An antibody approaching this site on a MaoC-like domain-containing protein from Alcaligenaceae faces two kinds of chemistry side by side: a cluster of carboxylates, costly to remove from water, and an exposed patch of phenylalanine, proline and leucine.

Target sequence: MRNTMTQRLEEVSMRVTQADIDIYAELTDDFNPLHVDPAFAATTPMGGTIAHGTLSVNLIWQSLARSLGAAALARIDLDIRFLKPLFAGGAITAGGQPDAAEPDRYEVWVKGADGATLIAGHARLAPITD

Starting antibody Fv: VH: QVQLQESGPGLVKPSETLSLTCTVSGFISDNDQFHWVRQAPGKGLEWLGVIFYPGYKSYNTPFTSRLTISVDTSKNQFSLKLSSVTAADTAVYYCARSHNGLIDHWGQGTLVTVSS VL: EIVLTQSPDFQSVTPKEKVTITCRASQSIKKRLHWYQQKPDQSPKLLIKHRSTLESGIPSRFSGSGSGTDFTLTINSLEAEDAATYYCQQNKRFPYTFGQGTKLEIK

This is the structural model for those sequences.
């Protein structure tokens, strides 16, 4: 992919269940009880378990890969912030659009089903030198 | 990287409150939890409870009525208060850090003796 | 509450021998079983994490295996410095629990 970017990224959606979170914990060895212990999580002000933030970040990478091709990922610097948690059972959509102020990057996001932004940031694509 | 150090009185009178502080140095992440674990002389390790920075907690069942774990975010400290102590509470008290649920760092421990 | 039962409680061993310590959980804990070594007058030290992964700096003579409810710590050729008490610990759910400990002494 060249640095000229004019199109919105292809969106990627997922409903994230407790089973998905448990599998992700096994893959990452991140067993923070807020993700994997529903009885404990219910006693906190969260009221329920939450997904690992990096589970949602993976959807941004998928959106980028589908839109720009898998080879382009090696040239991408991703800079994002976690704004709101994703509760077990919630649905999310990752996407992005060209940054109006910066021609070499996309604005990227993960949004919940209600439209709330859970993750926001930028994906900067390094130029191709021929 | 992360270091933990217990501090507090080494002698406590029966029926009074045992009070300890753990000072944490190094980076504290949102995926860190802080634990108190004790070991009576010649005995095994006994998990007392945990606090998530800045405030969520879980206590081991025998201690729910006597134990308070708290955090002082301005000092990077968390504390233990165990009320109504008896000789059975004489132990080495450890603070510990878990990252992603795994306890991987321990303080040096401090002996607390409950005696008149 | 998940109860961890270690076996044996105590073992006197000759250097260079293979040592096996077992830990049995009262219910499945998948790979959420960790091993700690505690030498006399010292704090516990993480030895093996997530059933079978050696912590950095731990000699390769130590290994962990098992699944579900039955777990094993193995020391393939015991050295004098391995005289210690060994604890298994589960982090599947609160309360976190330790086994009662296995004390190894050199014969």
């Amino acid at each position: 992919m060249r640095n000229t970017m004019t199109q919105r990224l292809e969106e990627v959606s997922m409903r994230v269940t407790q089973a998905d979170i448990d599998i992700y914990a096994e893959l990452t060895d991140d067993f923070n009880p807020l993700h994997v212990d529903p009885a404990f999580a219910a006693t906190t002000p969260m009221g329920g378990t939450i997904a690992h933030g990096t589970l949602s970040v993976n959807l941004i990478w998928q959106s980028l890969a589908r839109s720009l091709g898998a080879a382009a990922l090696a040239r991408i610097d991703l800079d994002i912030r976690f704004l709101k948690p994703l509760f077990a059972g919630g649905a999310i959509t990752a996407g992005g659009q060209p940054d109006a102020a910066e021609p070499d990057r996309y604005e990227v996001w993960v949004k919940g089903a209600d439209g709330a932004t859970l993750i926001a940031g930028h994906a900067r694509l390094a130029p191709i030198t021929d | 990287q992360v270091q933990l150090q217990e501090s507090g009185p080494g002698l406590v009178k029966p029926s009074e409150t045992l009070s300890l502080t753990c000072t944490v140095s190094g980076f504290i992440s949102d995926n860190d939890q802080f634990h108190w674990v004790r070991q009576a002389p010649g005995k095994g390790l006994e998990w007392l409870g945990v606090i998530f920075y800045p405030g969520y907690k879980s206590y081991n069942t025998p201690f729910t009525s006597r134990l308070t774990i708290s955090v002082d975010t301005s000092k990077n400290q968390f504390s233990l208060k165990l009320s109504s102590v008896t000789a059975a509470d004489t132990a080495v008290y450890y603070c510990a850090r878990s990252h992603n649920g795994l306890i991987d760092h321990w303080g040096q421990g401090t002996l607390v003796t409950v005696s008149s | 509450e998940i109860v961890l039962t270690q076996s044996p409680d105590f073992q006197s061993v000759t250097p260079k021998e293979k040592v096996t310590i077992t830990c049995r959980a009262s219910q499945s804990i998948k790979k959420r079983l960790h091993w700690y070594q505690q030498k006399p007058d010292q704090s516990p030290k993480l030895l093996i994490k997530h059933r079978s992964t050696l912590e950095s700096g731990i000699p390769s003579r130590f290994s962990g295996s098992g699944s579900g409810t039955d777990f094993t710590l193995t020391i393939n050729s015991l050295e004098a410095e391995d005289a210690a008490t060994y604890y298994c610990q589960q982090n599947k759910r609160f309360p976190y629990t330790f086994g009662q400990g296995t004390k190894l002494e050199i014969k």

All structures and outcomes described here came from computation, and none from an assay. Residues are numbered sequentially along each chain, and binder residues are marked heavy or light. Each design was made from, and compared with, the best one so far, called the template.

Heavy p.Asn31Tyr replaced a CDR-H1 residue that grazed target Asp30 and Asn32. With this mutation, the binder was expected to bind far less tightly. The complex could not be modelled reliably, so a lack of room for the ring was only a possible explanation.

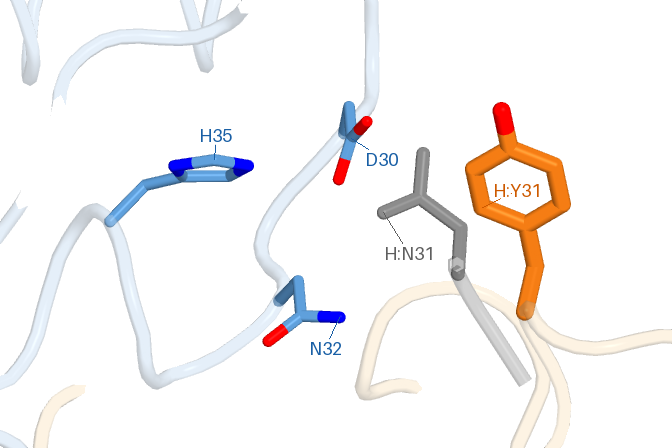
Heavy p.Asn31Tyr near target Asp30, Asn32 and His35, with the old side chain in gray, the new one in orange and target residues in blue. Only one of the repeated predictions is pictured each time, with dashes for its possible hydrogen bonds; the description keeps to bonds found in a majority of the models.

Heavy p.Asn31Ser changed the same lightly engaged asparagine. The mutation pushed predicted binding neither up nor down, and the template stayed. Serine kept a marginal contact with target Asn32, suggesting that a small polar residue sufficed here.

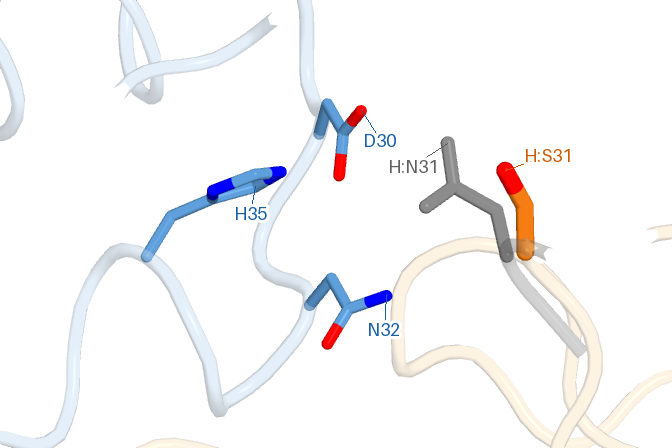
Heavy p.Asn31Ser near target Asp30, Asn32 and His35.

The next design combined heavy p.Asn100Tyr/light p.Arg93Asn. Heavy Asn100, in CDR-H3, lay against target Asp30 and formed backbone-to-backbone hydrogen bonds with Phe31 and Asn32, while light Arg93, in CDR-L3, brushed target Asp37. Predicted binding with the pair held, and neither was kept. Tyrosine preserved the contacts with target Asp30 and Phe31 but not the bond to Asn32, and light Asn93 settled against target Asp37. Opposing effects could have cancelled.

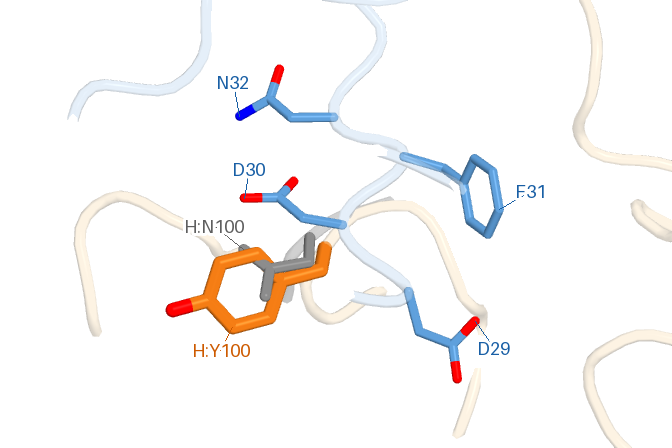
Heavy p.Asn100Tyr beside target Asp29, Asp30, Phe31 and Asn32.

Heavy p.Pro54Glu altered a CDR-H2 proline with no consistent target contact. The mutation improved predicted binding, and this design became the template. Glutamate only just reached target Leu34, so contacts did not explain the gain; removing proline may have relaxed the loop.

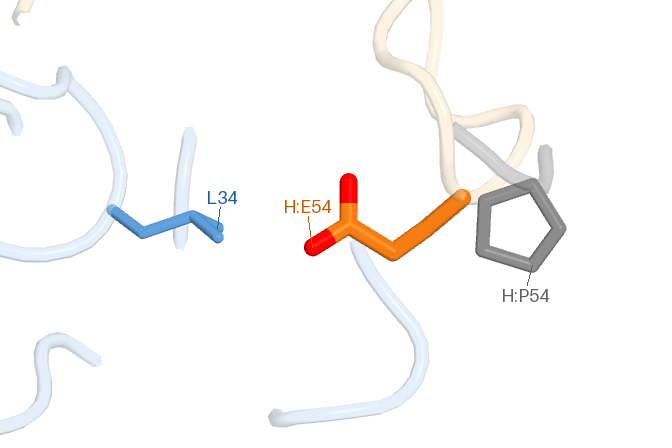
Heavy p.Pro54Glu near target Leu34.

Heavy p.Asn100Arg replaced the asparagine that, in this template, rested on target Asp30 and bonded to the Phe31 backbone. With arginine, the binder was expected to bind more tightly, and the mutation was carried forward. Arginine formed a salt bridge with target Asp30 and a hydrogen bond to the Thr28 backbone, while its main chain paired with Phe31 and Asn32. Heavy Asn31 also gained a hydrogen bond to target Asp30. A long, cationic donor probably suited this acidic loop.

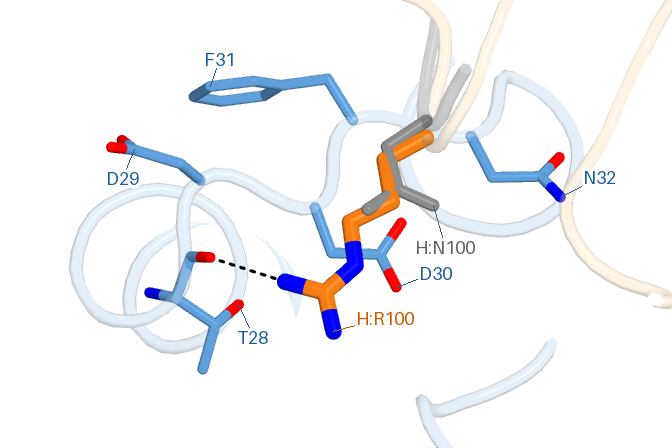
Heavy p.Asn100Arg beside target residues Thr28 to Asn32.

Heavy p.Phe52Asn/p.Tyr56Asn exchanged two CDR-H2 rings, the first covering target Pro33, Leu34 and Phe40, the second target Leu34, Thr44 and Pro45. The pair pushed predicted binding downward and was discarded. Heavy Asn52 made no lasting contact, heavy Asn56 reached only target Thr44, and heavy Arg100 lost its bond to target Thr28. Reduced burial of the hydrophobic patch was the likely cause, although the two mutations could not be separated.

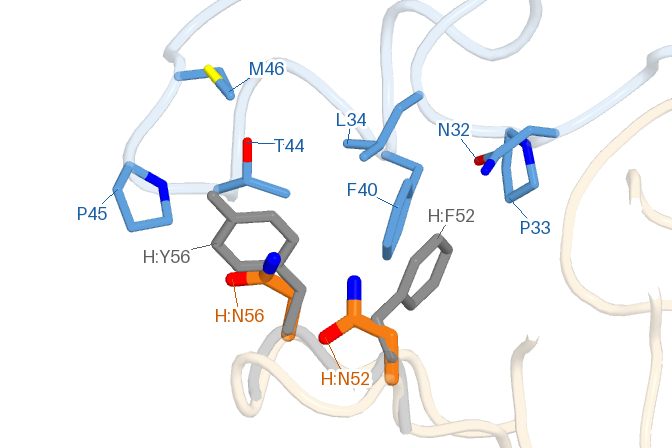
Heavy p.Phe52Asn/p.Tyr56Asn facing target Pro33, Leu34, Phe40, Thr44 and Pro45.

Light p.Lys31Tyr replaced a CDR-L1 lysine that formed salt bridges with target Glu26 and Asp29, bonded to the Glu26 backbone and leaned on Phe31. Predicted binding with tyrosine worsened sharply. The ring touched target Glu26 and Phe31 but made none of the polar interactions, and heavy Arg100 again lost its bond to target Thr28. The carboxylates appeared to need a countercharge.

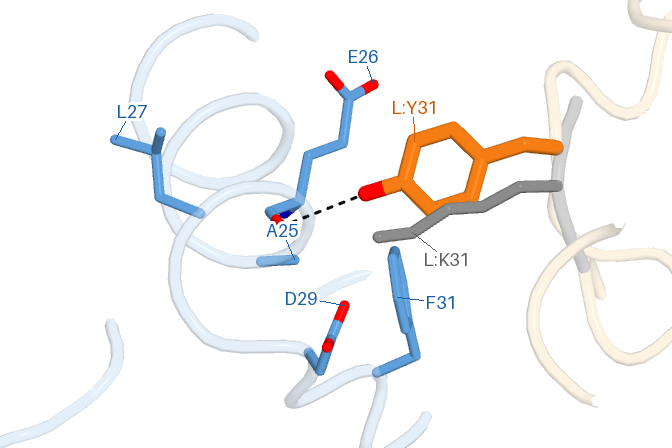
Light p.Lys31Tyr near target Glu26, Asp29 and Phe31.

Light p.Lys31His substituted the same salt-bridging lysine. The mutation weakened predicted binding, so lysine remained. Histidine likewise lay against target Glu26 and Phe31 without salt bridges, as expected of a mostly neutral ring. Light His50 lost target Asp29 and heavy Arg100 its bond to target Thr28, although heavy Asn31 gained packing with target Asn32. Loss of charge was again the plausible cause.

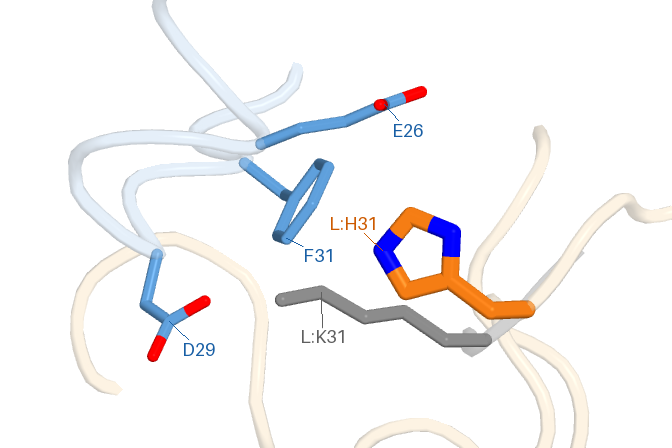
Light p.Lys31His near target Glu26, Asp29 and Phe31.

Heavy p.Arg100Leu/light p.Lys31His changed both the arginine paired with target Asp30 and the lysine paired with target Glu26 and Asp29. With these mutations, the binder was expected to bind far less tightly. No dependable model of the complex emerged. The drop exceeded that from histidine alone, suggesting a further cost for replacing arginine with leucine.

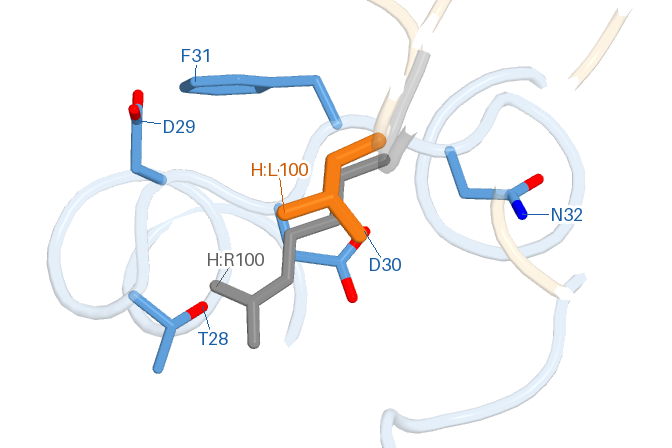
Heavy p.Arg100Leu beside target residues Thr28 to Asn32.

Heavy p.Asn31Asp altered an asparagine that by now hydrogen-bonded to target Asp30 and Asn32. The mutation left predicted binding essentially where it was and was not adopted. Aspartate kept the bond to target Asn32 but placed a like charge near Asp30, and heavy Arg100 lost its bond to target Thr28. Size seemed to matter more than charge here, and the Thr28 bond appeared dispensable.

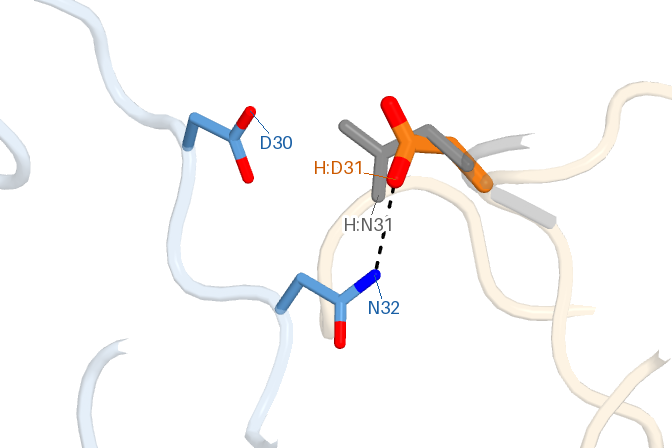
Heavy p.Asn31Asp near target Asp30 and Asn32.

Light p.Arg32Ile replaced a CDR-L1 arginine resting on target Phe31. Predicted binding with isoleucine held, and the template was unchanged. Isoleucine made the same contact, which apparently required no charge, while the salt bridge to target Glu26 passed from light Lys31 to light Lys30.

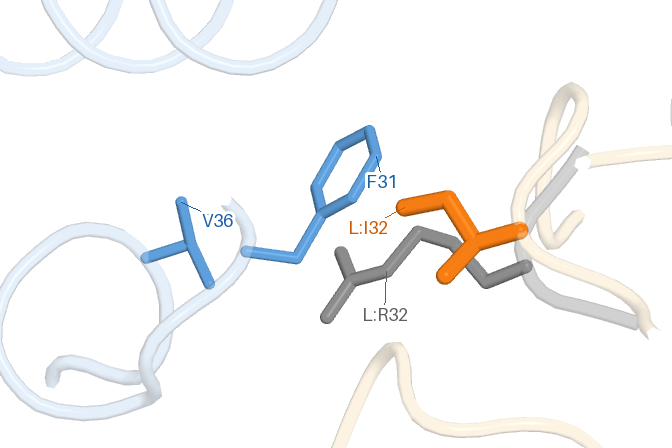
Light p.Arg32Ile near target Phe31 and Val36.

Heavy p.Phe52Leu/light p.Phe94Leu exchanged two rings that both contacted target Pro33 and Phe40. The heavy residue also touched target Leu34, and the light one, in CDR-L3, bonded through its backbone to target Asp37. The pair improved predicted binding and entered the template. Light Leu94 kept these contacts, heavy Leu52 gave up only target Pro33, and heavy Glu54 now packed against target Leu34. Smaller hydrophobic side chains may have let the loops seat more closely.

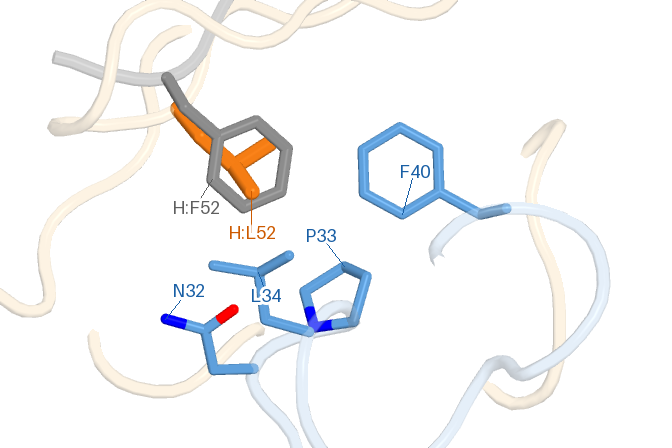
Heavy p.Phe52Leu facing target Asn32, Pro33, Leu34 and Phe40.

Light p.Lys92Leu changed a CDR-L3 lysine in glancing contact with target Asp37. With leucine, the binder was expected to bind about as tightly, and the mutation was not retained. Leucine met target Phe31 and light Arg32 gained a salt bridge with target Glu26, but these additions brought no evident benefit.

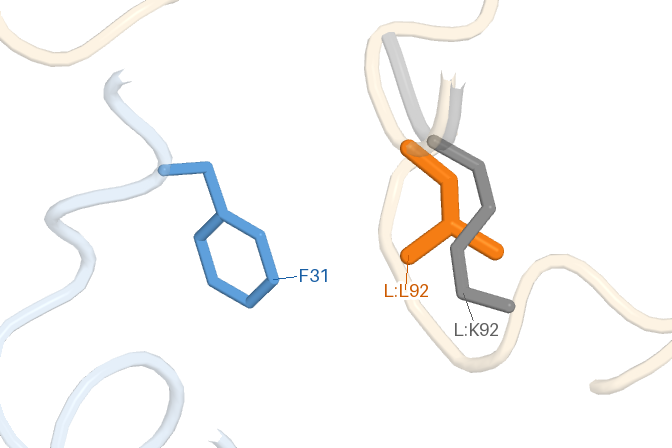
Light p.Lys92Leu near target Phe31.

Light p.Leu94Phe reverted the leucine that contacted target Pro33, Phe40 and Asp37. The reversion moved predicted binding in neither direction, so leucine stayed. Phenylalanine made the same contacts, and heavy Leu52 regained target Pro33. The earlier gain from the two leucines therefore probably came mainly from heavy p.Phe52Leu.

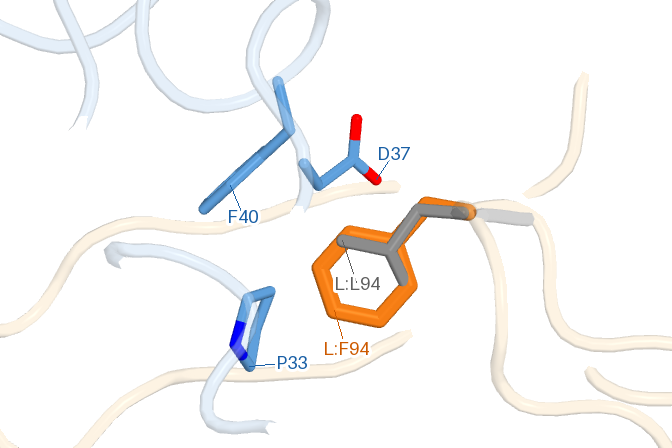
Light p.Leu94Phe facing target Pro33, Asp37 and Phe40.

Heavy p.Asn31His replaced the asparagine bonded to target Asp30 and Asn32. The mutation weakened predicted binding and was dropped. Histidine lost both hydrogen bonds and merely skimmed target Asp30, and heavy Arg100 lost its bond to target Thr28. Together with tyrosine, serine and aspartate, this suggested a position that accepted small polar residues but not rings.

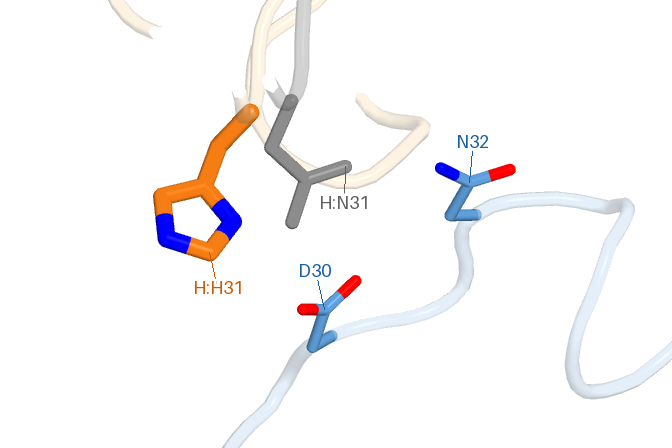
Heavy p.Asn31His near target Asp30 and Asn32.

The best design overall carried heavy p.Phe52Leu/p.Pro54Glu/p.Asn100Arg and light p.Phe94Leu. It was predicted to bind far better than the starting Fv, with a confidently modelled interface.

Final sequence: VH: QVQLQESGPGLVKPSETLSLTCTVSGFISDNDQFHWVRQAPGKGLEWLGVILYEGYKSYNTPFTSRLTISVDTSKNQFSLKLSSVTAADTAVYYCARSHRGLIDHWGQGTLVTVSS VL: EIVLTQSPDFQSVTPKEKVTITCRASQSIKKRLHWYQQKPDQSPKLLIKHRSTLESGIPSRFSGSGSGTDFTLTINSLEAEDAATYYCQQNKRLPYTFGQGTKLEIK

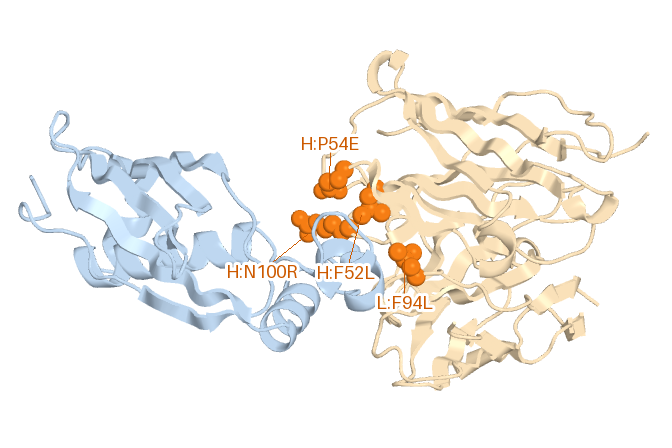
The whole final complex, with the target in pale blue, the binder in pale orange and side chains differing from the start as orange spheres.

Overall, the predictions favored cations facing the acidic cluster: lysine at light 31 for target Glu26 and Asp29, and arginine at heavy 100 beside target Asp30, with backbone pairing to Phe31 and Asn32. Over target Pro33, Leu34, Phe40 and Pro45, they favored hydrophobic cover from leucine at heavy 52, tyrosine at heavy 56 and either leucine or phenylalanine at light 94. Glutamate was preferred to proline at heavy 54, heavy 31 was best kept small and polar, and light 32 and 92 tolerated aliphatic replacements. The predictions disfavored rings at heavy 31, loss of the charge at light 31, especially together with that at heavy 100, and short polar residues at both heavy 52 and 56.